Fitting an antibody to a ring-rich patch on a DUF2249 protein

This site on a DUF2249 domain-containing protein posed a mixed chemical problem. A phenylalanine and several prolines offered nonpolar surface, but they lay among acids, histidines and an arginine. An antibody Fv had to cover the rings without leaving those polar groups short of partners.

Target sequence: MSNEGKIVELDLRQMPPFERHDKIFEIWESLKPGEAIRIINDHNPKPLHYQFDVEQKGKYEWIDEQSGPKDWIAKIKRI

Starting Fv: VH: QVQLVQSGAEVKKPGASVKVSCKASGYNFTSYYMHWVRQAPGQGLEWMGYILPSIGLTKYNEKFKGKATMTSDTSASTAYMELSSLRSDDTAVYYCARWMQKGYGLDYWGQGTTVTVSS VL: DIVMTQSPSTLSASVGDRVTITCKASQSVDTYVAWYQQKPGKAPKLLISDASTLQSGVPSRFSGSGSGTEFTLTISSLQPDDFATYFCQQSYKTPLTFGQGTKLEIK

Computed backbone of the complex, before any changes:
């Protein structure tokens, strides 16, 4: 329970597009169950959400904290 | 005036090495990713990798790991790419190109450096 | 690796024609697609970034569209200066990949 709720925040708007995907998964792979990554993006992360649904089915929870129109914030918790 | 000026054409024998330079001017060199792209004769464009000069961060296309080494000299505002153990199929034009700051494309390109590998 | 497939490989057209070049990605790349123009012996030149954003100094007859897996570059009224090879490129994920190119030739 003490490790539950750790959130690593990543502002993708500060990164070039070609680094965003790799950095998200680098952090994701370092998370323990109960921990999360929060992404802040200037694009709708729909392709990323689809990728999690395909590749990480049953291992994640996706929470939209803000759904545009300018910034998208999503929290992706490891189960 | 953003400008990328590359070193001149090179003719090399198989097994040799070559180091291509790309001198930047007209912008803050350390703040922009520099990419390298090759184009074999009559062929399309192939991405080789990038360097971020401010921290020396590199990423290589796996195809070129062990072949290409990307470095920079921030005091000279110059990026370098070294190709080792040259083979005839390394014959190509090699471009440096700057990635847009907070953008989605390669907005300025060097003139290209032709590397010819022949016996 | 994400494969970018352009069609057609070669396009013959006349001055004044409307032309469309298509680029298909092997998986979704969102809008992270750029278009480049390359003339013989010259470096590529950026035309369009983020699928549809026209680069400064590029004529308004050029436009881009698409998202996900299918993208188009359109030249609304072809000019003599437009005969060149065109490449799409995705930047969603490394390695960055280019389409194979479309050579636009005078008819």

All structures and outcomes here were computed, and none was checked by experiment. Antibody residues carry HC or LC for heavy or light chain, while unprefixed residues belong to the target. Numbering runs sequentially along each chain.

In the starting model, target Phe18 was surrounded by HC Tyr33, HC His35, HC Tyr50, HC Trp99, LC Thr94 and LC Leu96. The two tyrosines also hydrogen-bonded to Glu19, and HC Lys59 paired with Asp22. Light-chain loops and HC Tyr104 met His43.

Round 1 combined HC His35Tyr in CDR-H1 with LC Asp50Asn in CDR-L2, and was predicted to be strongly deleterious. The histidine had rested against target Phe18, and the aspartate had hydrogen-bonded to His43. The variant could not be placed reliably on the target, so its new contacts were unknown. The starting Fv remained the parent sequence.

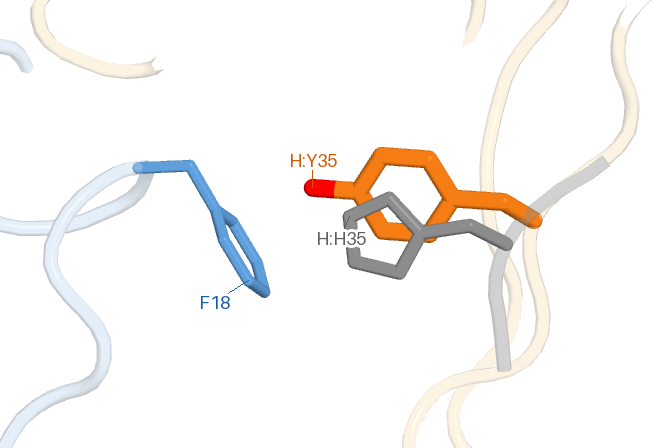
HC His35Tyr beside target Phe18, with the old side chain in gray, the new one in orange and the target in blue. Dashes in these pictures mark polar contacts in a single prediction; the text counts only contacts that most of the models share.

In round 2, HC Leu57Phe and LC Tyr92Arg were together predicted to be deleterious. The CDR-L3 tyrosine had lain against target His21 and Pro47, whereas arginine only brushed these and nearby residues. A flexible, charged chain was probably a poor substitute for a flat ring. At HC position 57 in CDR-H2, both residues merely grazed Glu19.

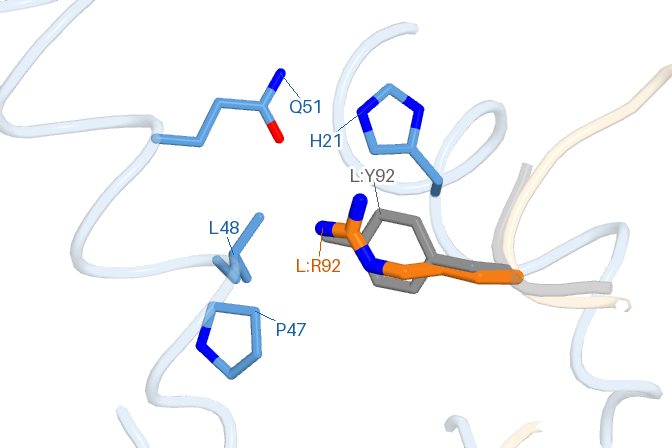
LC Tyr92Arg with target His21, Pro47, Leu48 and Gln51.

Round 3 introduced HC Met100Glu in CDR-H3 and LC Ser28Asp in CDR-L1, a pair predicted to be beneficial. HC position 100 had no lasting target contact before or after, and LC position 28 stayed against Pro47. Nearby, LC Tyr32 gained a hydrogen bond to His43, while LC Asp30 lost its packing on Pro47. These contacts did not clearly explain the gain. Both changes entered the parent sequence.

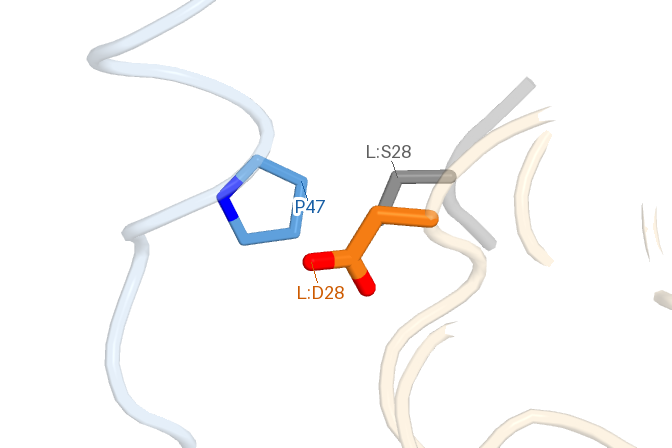
LC Ser28Asp beside target Pro47.

For round 4, HC Tyr50Arg with LC Asp28Tyr, the prediction was strongly deleterious. The CDR-H2 arginine kept contact with target Phe18 and replaced a hydrogen bond to Glu19 with a salt bridge. LC Tyr28 still met Pro47, but LC Tyr92 no longer did, and LC Tyr32 lost its bond to His43. The new charge pair evidently could not offset the cost of one or both changes.

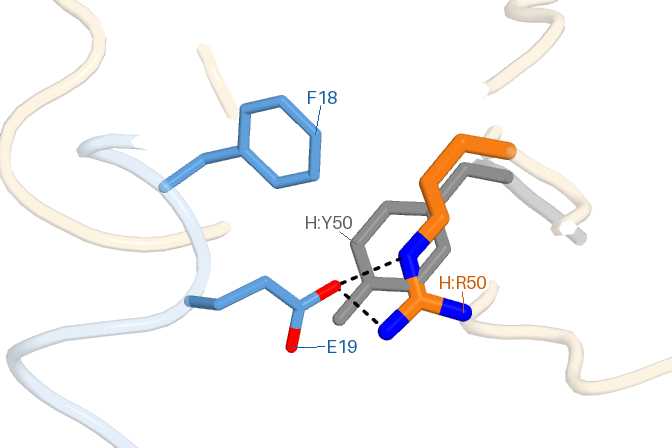
HC Tyr50Arg with target Phe18 and Glu19.

Round 5 paired HC Tyr50Pro with HC Gly103Glu and was also predicted to be highly deleterious. Proline scarcely reached target Phe18 and had no hydroxyl to offer Glu19. In CDR-H3, glutamate lost the glycine's faint contact with Pro17. New contacts elsewhere, including a bond from HC Gln101 to the Met15 backbone, did not compensate. Removing an aromatic wall beside Phe18 was a plausible cause, though it was not tested alone.

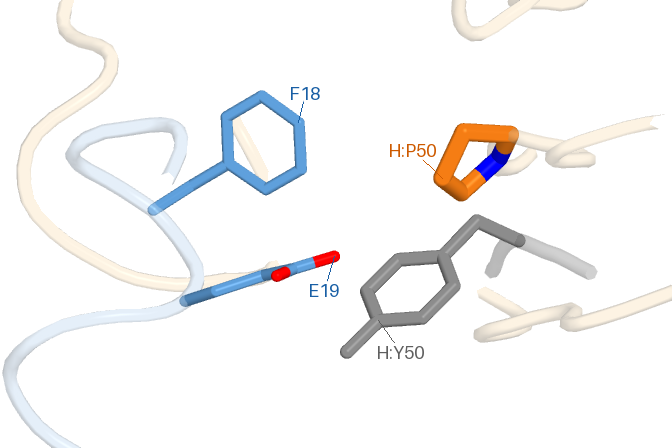
HC Tyr50Pro with target Phe18 and Glu19.

LC Asp30Ser, the only change in round 6, was predicted to be beneficial. The CDR-L1 aspartate had pressed against target His43, while serine only skimmed His43, Asn44 and Pro47. HC Tyr104 gained a hydrogen bond to Arg20 as LC Tyr32 lost its bond to His43. A small neutral residue may have avoided the cost of partly burying a carboxylate that had no salt bridge. The serine was carried forward.

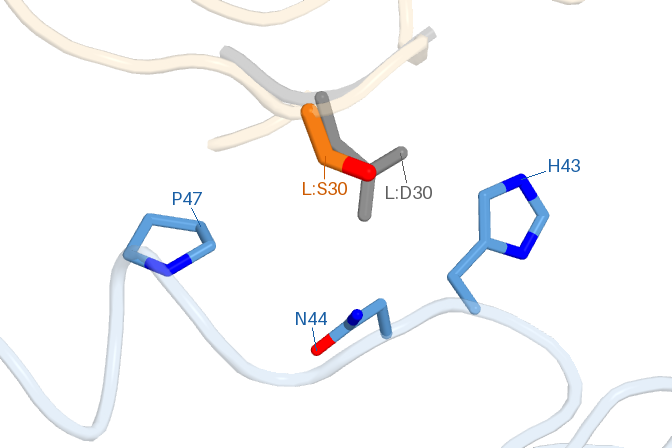
LC Asp30Ser with target His43, Asn44 and Pro47.

Round 7 tried HC Leu57Tyr and HC Trp99Leu, with a strongly deleterious predicted effect. The CDR-H3 tryptophan had covered target Pro17 and Phe18, whereas leucine met Pro16 and Phe18. HC Tyr33 came away from Phe18, and hydrogen bonds from HC Lys102 to Gln14 and HC Tyr104 to Arg20 disappeared. Since HC position 57 still only grazed Glu19, losing the broad indole seemed the likelier cause.

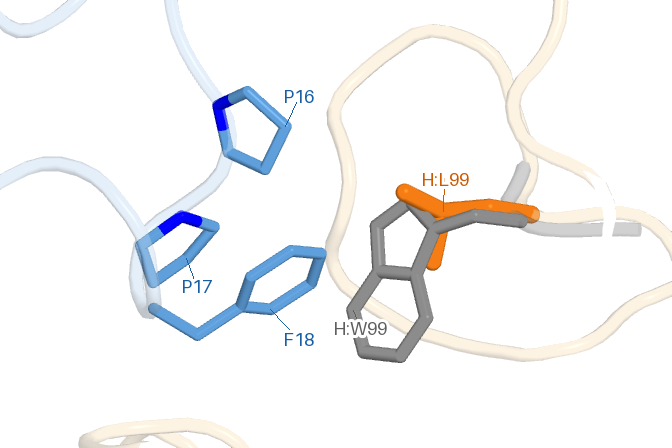
HC Trp99Leu with target Pro16, Pro17 and Phe18.

Round 8 tried HC Leu57Lys and HC Tyr104Phe, which together were predicted to be beneficial. Lysine turned a marginal contact with target Glu19 into a salt bridge, something leucine and the aromatics could not do. In CDR-H3, phenylalanine stayed against Pro17 and His43 but gave up the hydroxyl's bonds to Arg20 and Asp42. The salt bridge was an appealing explanation, although neither change was isolated. Both joined the parent sequence.

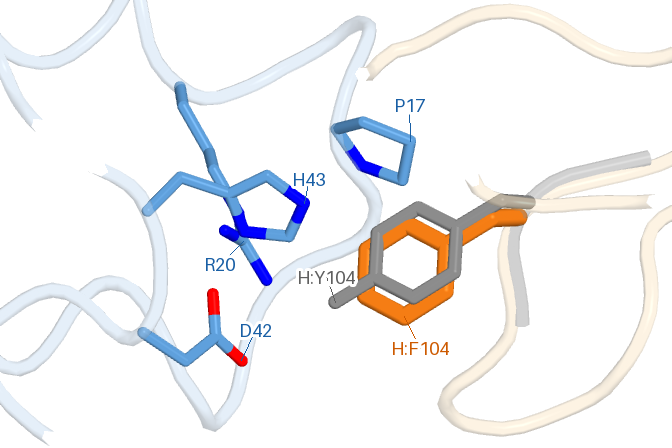
HC Tyr104Phe with target Pro17, Arg20, Asp42 and His43.

The reversions HC Phe104Tyr and LC Asp28Ser made up round 9 and were predicted to be deleterious. Tyrosine recovered its bonds to target Arg20 and Asp42, and serine stayed against Pro47, while LC Ser91 lost its packing on Pro17. Restoring hydrogen bonds was therefore no guarantee of improvement, perhaps because polar groups must give up water to form them.

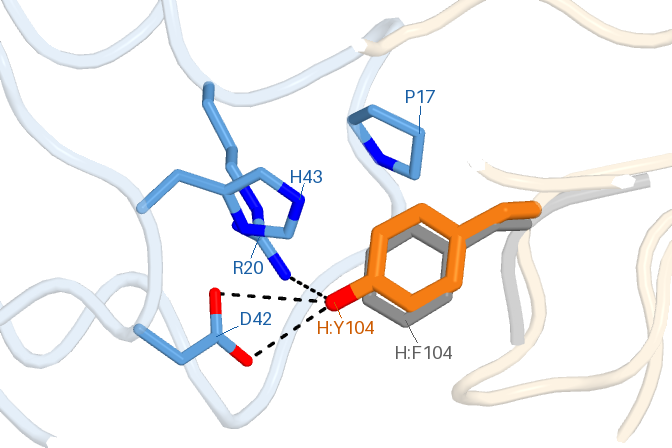
HC Phe104Tyr with target Pro17, Arg20, Asp42 and His43.

In round 10, HC Gly103Ala was predicted to be deleterious. Like glutamate earlier, alanine lost the light touch on target Pro17. HC Gln101 again bonded to the Met15 backbone, LC Tyr92 again left His21, and LC Ser91 came off Pro17. The recurring pattern suggested that even a small side chain here altered a loop shape that glycine allowed.

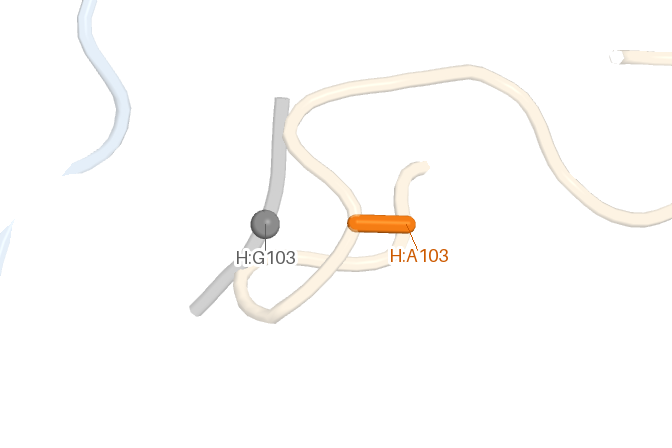
HC Gly103Ala, with no target residue close enough to be drawn.

Round 11 made the change LC Asp50Thr, and the prediction was strongly deleterious. Aspartate had both packed against target His43 and hydrogen-bonded to it, but threonine hardly reached the ring. A carboxylate is a good acceptor for an imidazole NH, and the shorter, branched side chain apparently could not fill that role.

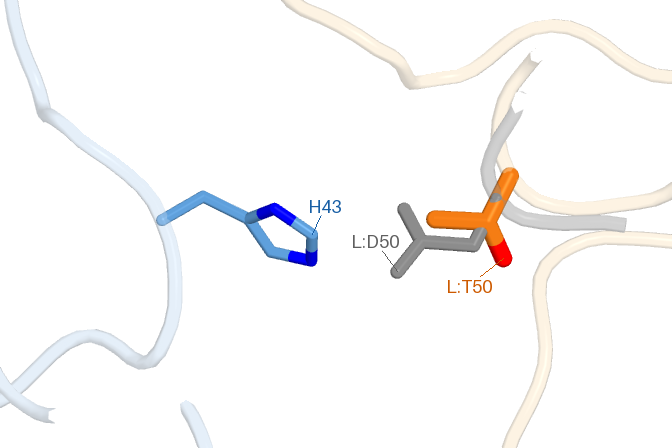
LC Asp50Thr beside target His43.

Taken alone in round 12, LC Asp28Ser was predicted to be deleterious. Both residues lay against target Pro47, so the contacts gave no explanation, though longer-range attraction between the aspartate and Lys46 was possible. The result supported a role for LC Asp28 in round 3. It also meant that round 9 could not establish a preference for phenylalanine at HC position 104.

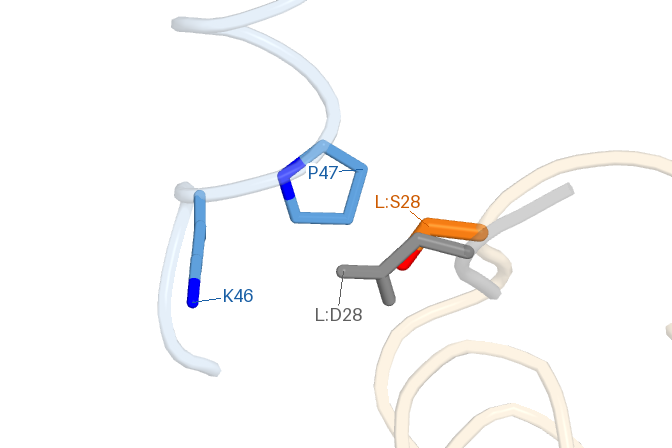
LC Asp28Ser with target Lys46 and Pro47.

HC Phe29Ile, in round 13, was predicted to be neutral. Neither side chain at this CDR-H1 position made sustained contact with the target, and one hydrophobic residue presumably supported the loop about as well as the other. The parent sequence kept its phenylalanine.

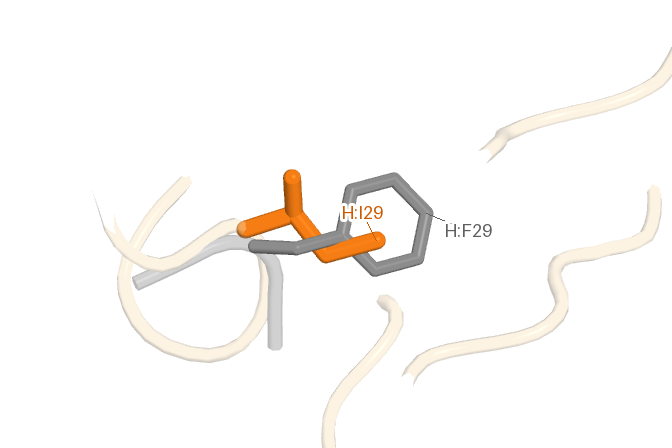
HC Phe29Ile, with no target residue near enough to appear.

Round 14 tested HC His35Tyr by itself, and it was predicted to be strongly deleterious. Tyrosine still met target Phe18, but LC Ser91 lost its packing on Pro17, HC Gln101 engaged Met15 and Pro16, and LC Tyr32 bonded to His43. The larger ring may have crowded the pocket and shifted the target. This change could have accounted for round 1, leaving the effect of LC Asp50Asn unresolved.

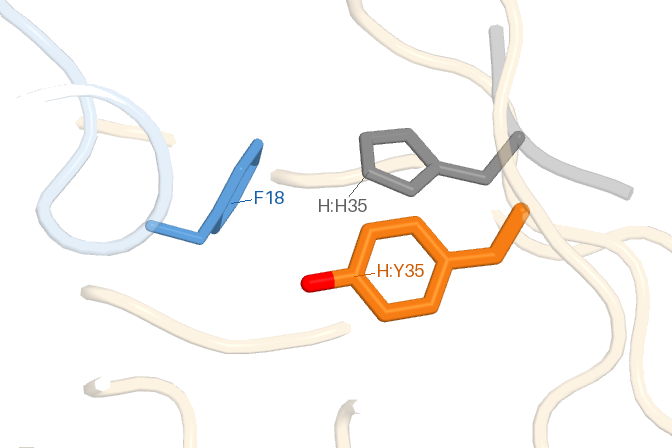
HC His35Tyr beside target Phe18.

Round 15 combined HC Tyr50Asn with LC Tyr32Gln, and the pair was predicted to be severely deleterious. Asparagine made only glancing contact with target Phe18 and lost the bond to Glu19. In CDR-L1, glutamine only brushed Pro17 and His43 and lost the bond to Arg20. The amides were polar but apparently lacked the reach and flat surface of tyrosine, though their separate costs were unknown.

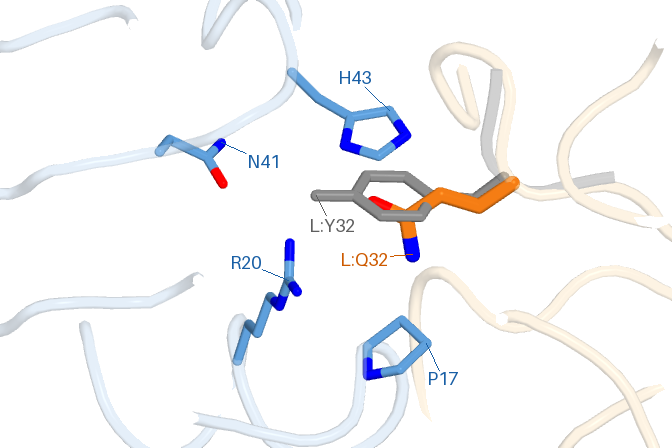
LC Tyr32Gln with target Pro17, Arg20, Asn41 and His43.

The best design was the parent sequence established in round 8, predicted to be far better than the start, with a confidently modelled interface. It carried HC Leu57Lys, HC Met100Glu, HC Tyr104Phe, LC Ser28Asp and LC Asp30Ser.

Final Fv: VH: QVQLVQSGAEVKKPGASVKVSCKASGYNFTSYYMHWVRQAPGQGLEWMGYILPSIGKTKYNEKFKGKATMTSDTSASTAYMELSSLRSDDTAVYYCARWEQKGFGLDYWGQGTTVTVSS VL: DIVMTQSPSTLSASVGDRVTITCKASQDVSTYVAWYQQKPGKAPKLLISDASTLQSGVPSRFSGSGSGTEFTLTISSLQPDDFATYFCQQSYKTPLTFGQGTKLEIK

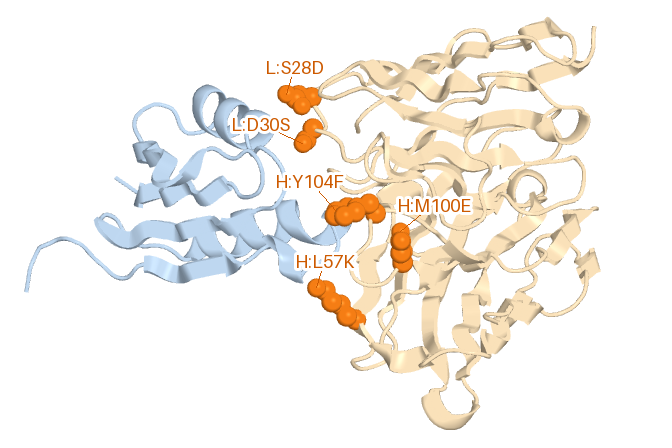
The whole final complex, with the target in pale blue, the antibody in pale orange and side chains that differ from the start as orange spheres.

The predictions favored a closely fitted, largely aromatic pocket around target Pro17 and Phe18, built from HC Tyr33, HC His35, HC Tyr50, HC Trp99 and LC Leu96, with a backbone hydrogen bond from LC Ser91. Rings at LC position 32 and HC position 104 spanned Pro17 and His43, and LC Tyr92 covered His21 and Pro47.

Around that core, the favored design placed lysines at HC positions 57 and 59 opposite Glu19 and Asp22. Single changes gave the clearest support to LC Asp50 facing His43, LC Asp28 beside Pro47, a small neutral serine at LC position 30 and glycine at HC position 103. The predictions argued against enlarging HC His35 to tyrosine and, from paired changes only, against trading the contacting aromatic rings for aliphatic, amide or charged side chains, even where a new salt bridge formed.